# Redesigning an antibody Fv against GldD

Our target was the gliding motility lipoprotein GldD from Bacteroidota: MSKNMKKNKYIIIAIFSLLMFSSCQQYTPLPRAYFRIKLNEKQYTKSDTTKPYIFEYPSNIARIVTRNNNEWFDIVYPQYNARIYCSYTPIKNNFYEISEDSRTFVYKHSIKADAITEQAFENTNNDVYGILYEIRGNTASSVQFVLTDSTKNFLRGALYFNNRPNKDSLAPVINYIKDDVIRIMETTKWQ

We started from this Fv, with its heavy (H:) and light (L:) chains each numbered sequentially: VH: QVQLVQSGAEVKKPGASVKVSCRASGYDFHDSILSWVRQAPGQGLEWMGWIMTVYEEADYSQKLQGRVTMTTDTSTNTVYMELRTLQSDDTAVYYCARLFAFGTDKRPSDYGAVWGQGTTVTVSS VL: DVVMTQSPLSLPVTLGQPASISCRSSQSLVFSNGKALLNWFQQGPGQSPRRLIYKVSNRASGVPDRFSGSGSGTDFTLKISRVEAEDVGVYYCMQETHSTDTFGGGTKVEIK

A model of the two together, with the target as the first chain:
């Protein structure tokens, strides 16, 4: 454990602290078909700076693919057969209509969900406000989000897998990509 | 502009199946819902089902549950509706349509709805 | 499936006079956001249907202001303040609140 150096005692204390946190965690029995998905380390970079929006995404594991124009794009995770389908809409004095429609869509598509959790998001410095939706149950999408400045910009995204997943067995990947959704929400700037 | 273009008319015998196609253009097919509606001669509109195009998640009218299947081909922006075990009262014009009065891409959406041109299916012995 | 009942089934009207169509649902059409997802469509002779009203009272683009919708819960009404010749056709209510959608049976509007 400790190897010889006085500076190594900080490393040992950090490892011991991590071990203590691990020992306090409740152990859950593993599934009979125990399975671990490789989750690569992420390298975040900025999206295309010519758009009305800029955010950070993990460019070493995901790619942005534009569909038809600047308004429709995907953040594609080939290794996980996953996509975040995204759309950008400029607000033209119709913020309440767009917001109401976005919320209606989430709930209509998730009408058979076991639960829908909403978490409000605020980054006042960049004029970014939004909602993170977590959708549990056997539905088309597990994670959706909305970002807006309420006056000019409306951005939304929805996480889908190419095959309809068993959400319990894919939970580690869903949580892994949800961290990227949160990073997008936290780093978005309007221009 | 948004367009829905359907396959041509079909004549079928009782007990057969029919598969009608609907090709979409001018909007984000991947983040959308398409519906199927039929209208028998001299009758009202009958909703058949909707399909979410991304994952082929669908819901069907109770009357048609078990006889209808909707699928997609995202490489061609096409939705298919298959109705099995046809009977004479399935004779109708079959429409695909964008019917939801809210948009997922936040464009000025089809609040007036967008309909395909219709596909006549005739079931006769 | 939610049953949508329209009345009347046939509505002869005089040009320039008001008209009113009723739609009743077997279940509440209030969606999880507190709004009702109730629509009105019009189908002219030989034409595809078009949406007139969405979310109870909102006019679709290009729909004249003589059309108005109202109602709540299970009872809804479409009104035409002054009937014009082009208003002939069959009118349908349609709900999209529930997991399956349903149309009403239709109301045929004719000029006397």
């Amino acid at each position: 454990m400790s190897k010889n150096m006085k500076k190594n005692k900080y490393i040992i204390i950090a490892i011991f602290s991590l071990l203590m946190f691990s020992s306090c965690q409740q152990y859950t029995p593993l599934p009979r078909a125990y399975f671990r998905i490789k989750l690569n380390e992420k390298q975040y970079t900025k999206s295309d700076t010519t758009k009305p929006y800029i955010f950070e995404y993990p460019s070493n594991i995901a790619r942005i693919v534009t569909r038809n124009n600047n308004e429709w794009f995907d953040i594609v995770y080939p290794q996980y057969n996953a996509r975040i389908y995204c759309s950008y809409t400029p607000i033209k004095n119709n913020f309440y209509e767009i917001s109401e429609d976005s919320r209606t869509f989430v709930y209509k598509h998730s009408i058979k969900a076991d639960a829908i959790t909403e978490q409000a998001f605020e980054n006042t410095n960049n004029d970014v406000y939004g909602i993170l939706y977590e959708i549990r149950g056997n539905t088309a999408s597990s994670v959706q989000f909305v970002l807006t400045d309420s006056t000019k910009n409306f951005l939304r995204g929805a996480l889908y897998f190419n095959n309809r997943p068993n959400k319990d067995s894919l939970a580690p990947v869903i949580n892994y990509i949800k961290d990227d959704v949160i990073r997008i929400m936290e780093t978005t700037k309007w221009q | 502009q948004v367009q829905l273009v359907q396959s041509g008319a079909e004549v079928k015998k009782p007990g057969a199946s029919v598969k009608v196609s609907c090709r979409a253009s001018g909007y984000d097919f991947h983040d959308s819902i398409l519906s199927w509606v039929r209208q028998a001669p001299g009758q009202g509109l009958e909703w058949m089902g909707w399909i979410m195009t991304v994952y082929e998640e669908a819901d069907y009218s109770q009357k048609l549950q078990g006889r209808v299947t909707m699928t997609t081909d995202t490489s061609t922006n096409t939705v298919y509706m298959e109705l099995r075990t046809l009977q004479s009262d399935d004779t109708a014009v079959y429409y695909c349509a964008r019917l939801f009065a809210f948009g997922t891409d936040k464009r000025p959406s089809d609040y007036g709805a967008v309909w395909g041109q219709g596909t006549t299916v005739t079931v006769s012995s | 499936d939610v049953v949508m009942t329209q009345s009347p089934l046939s509505l002869p009207v005089t040009l320039g006079q008001p008209a009113s169509i009723s739609c009743r649902s077997s279940q509440s059409l209030v969606f999880s956001n507190g709004k009702a997802l109730l629509n009105w469509f019009q189908q002219g002779p030989g034409q595809s249907p078009r949406r007139l009203i969405y979310k109870v009272s909102n006019r679709a683009s290009g729909v004249p202001d003589r059309f108005s919708g109202s109602g709540s819960g299970t009872d809804f009404t479409l009104k035409i303040s002054r009937v014009e010749a082009e208003d002939v056709g069959v009118y349908y209510c349609m709900q999209e609140t529930h997991s399956t959608d349903t149309f009403g049976g239709g109301t045929k509007v004719e000029i006397k």

Every structure and outcome here was computed, not measured.

## Step 1: H:H30R/L:N33G

We began in the first loop of each chain. H:H30 rested against R67 (residues without a prefix are the target's), and L:N33 hydrogen-bonded to T104. The predicted outcome was no real change in binding, so the starting design remained our incumbent. The arginine formed a salt bridge with D74 but sat near R67 and R83, while glycine gave up the hydrogen bond. Gains and costs may have cancelled.

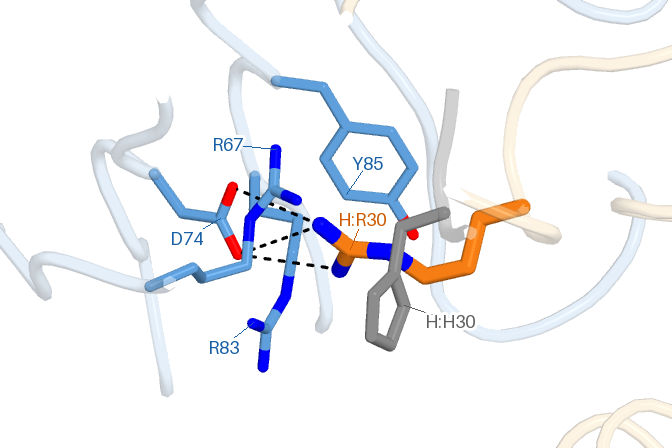
H:H30R near R67, D74, R83 and Y85, with the old side chain gray, the new one orange and target residues blue. Only one of the repeated predictions is pictured each time, with dashes for its possible hydrogen bonds; the text follows the consensus of the predictions, so the two can differ.

## Step 2: H:K106G

In CDR-H3, H:K106 only grazed I98 and D101. This replacement neither helped nor hurt predicted binding, and we left it behind. Glycine made only glancing contacts, nearby H:P108 settled against T89 and I98, and L:K35 lost its salt bridge to E100. The lysine had probably contributed little.

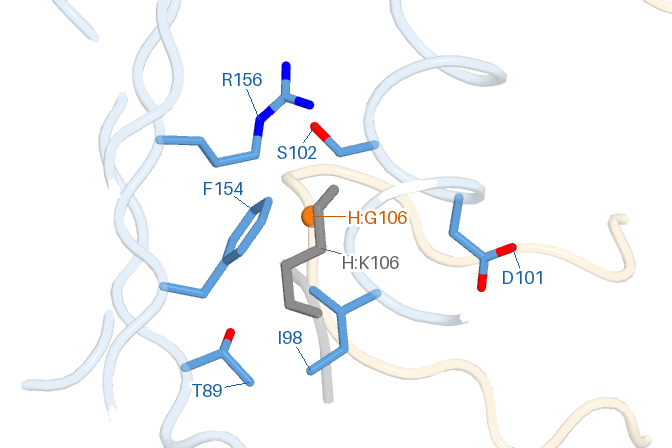
H:K106G with T89, I98, D101 and R156.

## Step 3: H:Y55A/H:F102W

Now consider two aromatics. H:Y55, in CDR-H2, lay against A140, Y160 and F161, and H:F102 ran along the helix at D101, T104, F105 and K108. With both replaced, the binder was expected to track the incumbent closely, and the incumbent stayed. Alanine still reached A140 and Y160, while tryptophan traded T104 and K108 for S102 and R156. Neither original ring seemed indispensable.

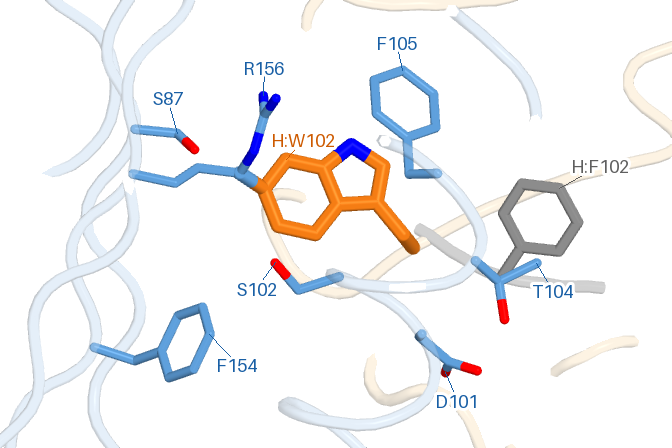
H:F102W with D101, S102, F105 and R156.

## Step 4: H:G103L/H:T104E

Next door, H:G103 brushed D101, and H:T104 nestled against F105 and R156. In the model, the new binder appeared to bind less tightly, so the pair was dropped. Leucine reached I98 and glutamate lay against W72, but H:F102 lost D101 and K108. Either larger side chain could have displaced the loop.

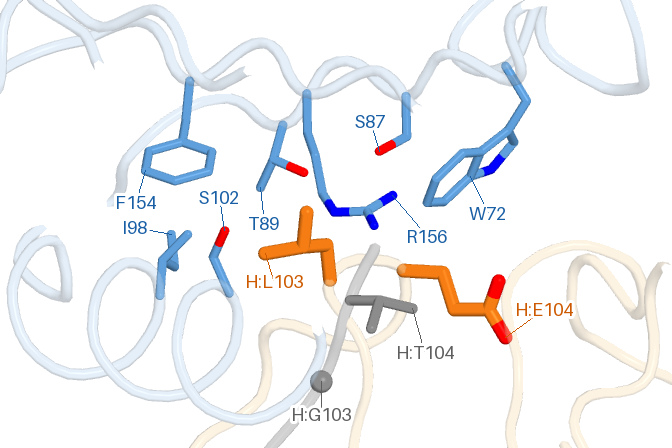
H:G103L/H:T104E with W72, I98 and R156, the old binder laid onto the new pose.

## Step 5: H:Y111V/L:S99T

H:Y111, in CDR-H3, hydrogen-bonded to E97 and D101, while L:S99, in CDR-L3, touched I111. Relative to the incumbent, these replacements seemed to disfavor the predicted complex, and neither was kept. Valine made no lasting contact, threonine only skimmed I111, and the pose shifted. I suspect the loss of the tyrosine's reach and hydroxyl, though the pairing prevents us from isolating it.

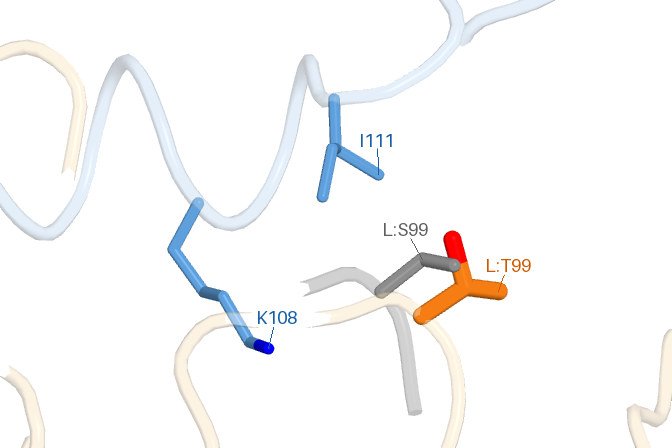
L:S99T with K108 and I111.

## Step 6: L:S32R

Over in CDR-L1, L:S32 leaned on Y107. The computed outcome was essentially unchanged binding, and the incumbent stood. Arginine leaned on the same ring without finding a salt bridge, so its charge presumably had little to offer there.

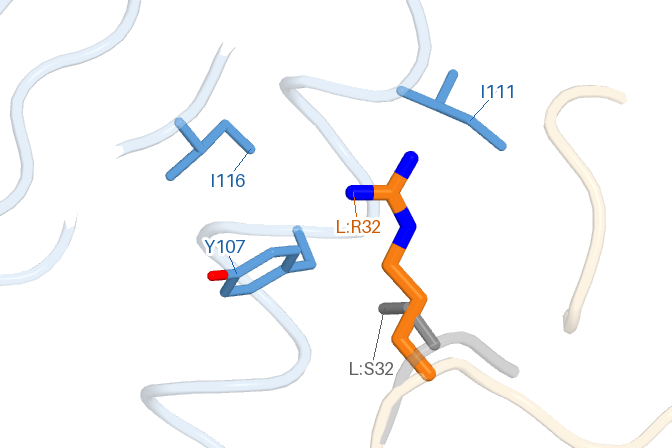
L:S32R with Y107, I111 and I116.

## Step 7: H:D28E/H:F102P

H:D28, in CDR-H1, formed a salt bridge with R67 and touched W72, and you have already seen H:F102 on the helix. The pair made no clear difference to predicted binding and was set aside. Glutamate preserved both aspartate contacts. Proline kept D101 and T104, and H:F100 picked up F105, perhaps covering for the missing ring.

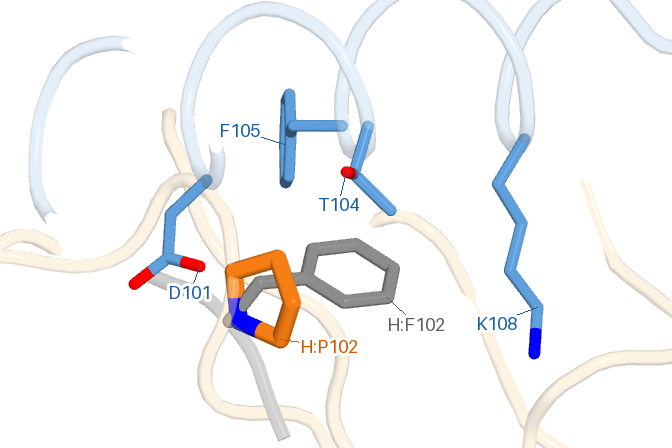
H:F102P with D101, T104, F105 and K108.

## Step 8: H:D31N/H:I33Q

Further along CDR-H1, H:D31 made a salt bridge with R156, and H:I33 sat against H109. With these replacements, the binder was predicted to outbind the incumbent, and it took over that role. Asparagine surrendered the salt bridge, but glutamine hydrogen-bonded to H109, and H:M52 gained contact with F105. An amide may suit that histidine better than a hydrocarbon does, although we cannot credit either replacement alone.

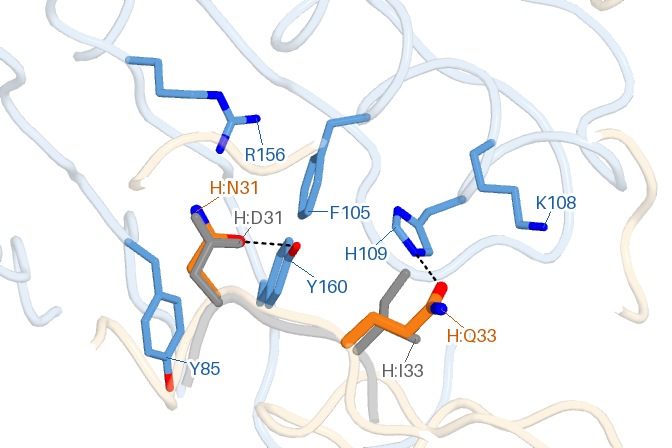
H:D31N/H:I33Q with Y85, F105, H109 and R156.

## Step 9: L:L37I/L:E96Y

L:L37, in CDR-L1, now only brushed T104, while L:E96, in CDR-L3, made a backbone hydrogen bond with K108. The modelled binder appeared to hold GldD less tightly, so we kept the incumbent. Isoleucine changed little, and tyrosine retained the bond and added contact with K108. However, H:T104 lost its hold on T89 and R156, so a disturbed CDR-H3 may have been the cost.

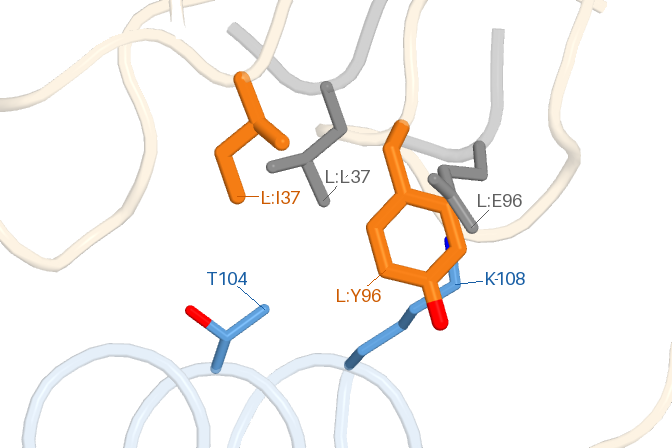
L:L37I/L:E96Y with T104 and K108.

## Step 10: H:H30S

We returned to H:H30, which now touched both R67 and Y85. Serine seemed to leave predicted complex formation unaffected and was not adopted. It kept both contacts. Together with the earlier arginine, that suggested a tolerant position.

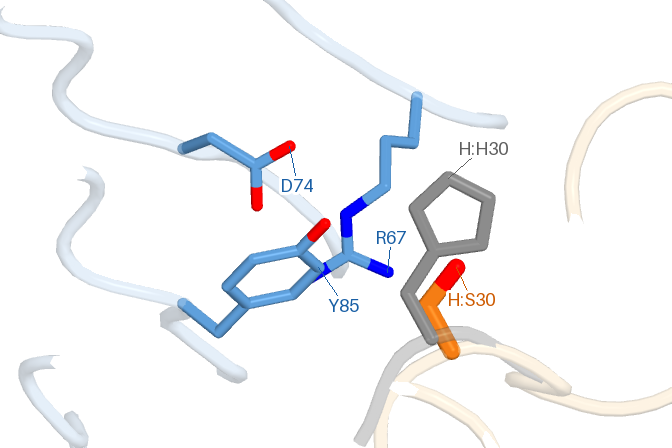
H:H30S with R67, D74 and Y85.

## Step 11: H:Y111S/L:F31Y

H:Y111 lay against E97 and hydrogen-bonded to D101, while L:F31, in CDR-L1, spanned T104, Y107 and K108. The predicted outcome was a loss of binding, and the pair was discarded. Serine lost touch with the target, and the new tyrosine kept only T104. Notice that both smaller residues at H:111 had accompanied a setback, though the added hydroxyl at L:31 could also have been responsible.

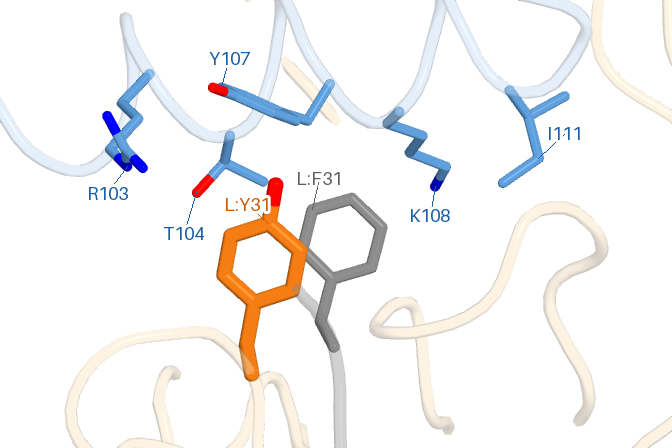
L:F31Y with T104, Y107 and K108.

## Step 12: H:E57D/H:G103A

H:E57, in CDR-H2, touched A140, and H:G103 skimmed D101 and F105. These replacements helped predicted binding, giving us a new incumbent. Aspartate kept A140, while alanine fitted against E97, I98 and D101 and made a backbone hydrogen bond with D101. A methyl group may have filled a space where leucine was too bulky, but neither was tested alone.

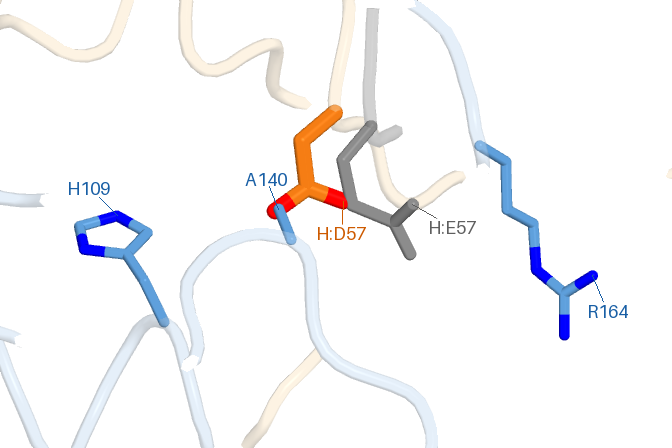
H:E57D with H109, A140 and R164.

## Step 13: H:F102M

By this point, H:F102 touched D101, S102, F105 and R156. With methionine there, the binder was expected to outbind the incumbent, and we carried it forward. Methionine kept only D101 and F105, while H:D105 gained a hydrogen bond to W72. Tryptophan and proline had been tolerated in earlier pairs, so size alone was an unlikely explanation. Perhaps a flexible side chain let the loop settle.

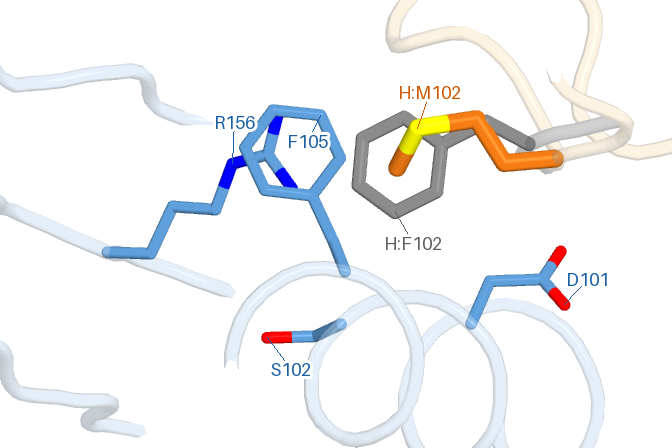
H:F102M with D101, S102, F105 and R156.

## Step 14: H:R107Q/L:L38F

Neither H:R107, in CDR-H3, nor L:L38, in CDR-L1, had a persistent contact with the incumbent's target. In the prediction, the variant appeared to bind just as tightly, and the incumbent stayed. The new residues also stood clear of GldD, which probably explained the indifference.

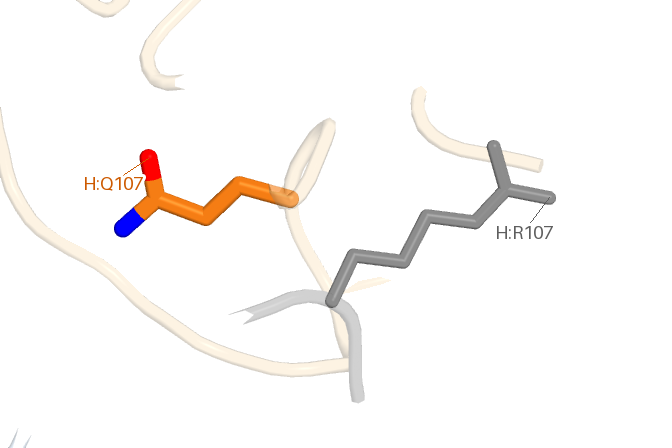
H:R107Q, with the old binder laid onto the new pose and no target residue close enough to draw.

## Step 15: L:E96D

L:E96 still made its backbone hydrogen bond with K108. Shortening it seemed to disfavor the computed complex, so glutamate stayed. Aspartate kept that same bond, and the contacts did not explain the loss.

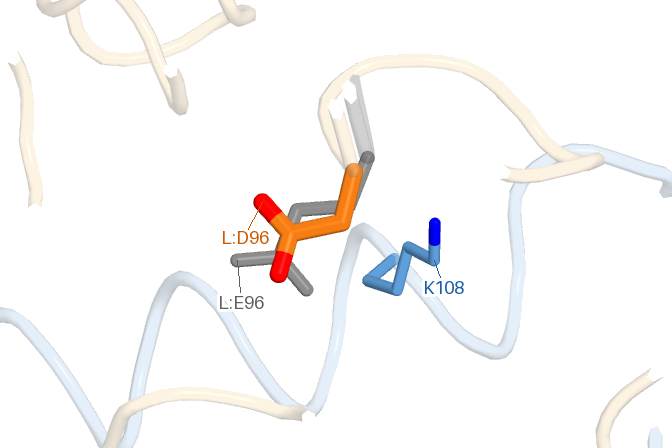
L:E96D with K108.

## What GldD wanted from a binder

The best design came from step 13 and carried H:D31N/H:I33Q/H:E57D/H:F102M/H:G103A. It was predicted to bind far better than the start, with a confidently modelled interface.

Here is its sequence: VH: QVQLVQSGAEVKKPGASVKVSCRASGYDFHNSQLSWVRQAPGQGLEWMGWIMTVYEDADYSQKLQGRVTMTTDTSTNTVYMELRTLQSDDTAVYYCARLFAMATDKRPSDYGAVWGQGTTVTVSS VL: DVVMTQSPLSLPVTLGQPASISCRSSQSLVFSNGKALLNWFQQGPGQSPRRLIYKVSNRASGVPDRFSGSGSGTDFTLKISRVEAEDVGVYYCMQETHSTDTFGGGTKVEIK

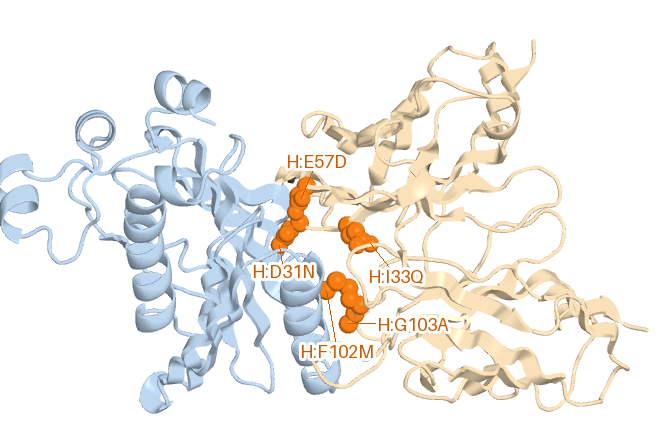
The final complex, with the target pale blue, the binder pale orange and the changed side chains as orange spheres.

So what should you take away? The predictions favored a close fit along the helical face from E97 to H109. That meant flexible methionine at H:102, small alanine at H:103, tyrosine at H:111 to bond with D101, and an amide at H:33 for H109. Of these, only methionine's benefit was isolated. H:F100 and L:F31 supplied aromatic cover around T104 and K108, while H:V54 and H:Y55 met Y160.

The favored design also matched charges. Acidic H:D28, H:D59 and L:D101 faced R67, K112 and K108, respectively, while L:K35 and L:K55 served the acidic patch at E100 and D101. H:30 and L:32 tolerated change.

The predictions argued against replacing L:E96, even with aspartate. On the less certain evidence of paired replacements, they also argued against shrinking H:Y111, enlarging H:103 and H:104 together, or adding a hydroxyl to L:F31.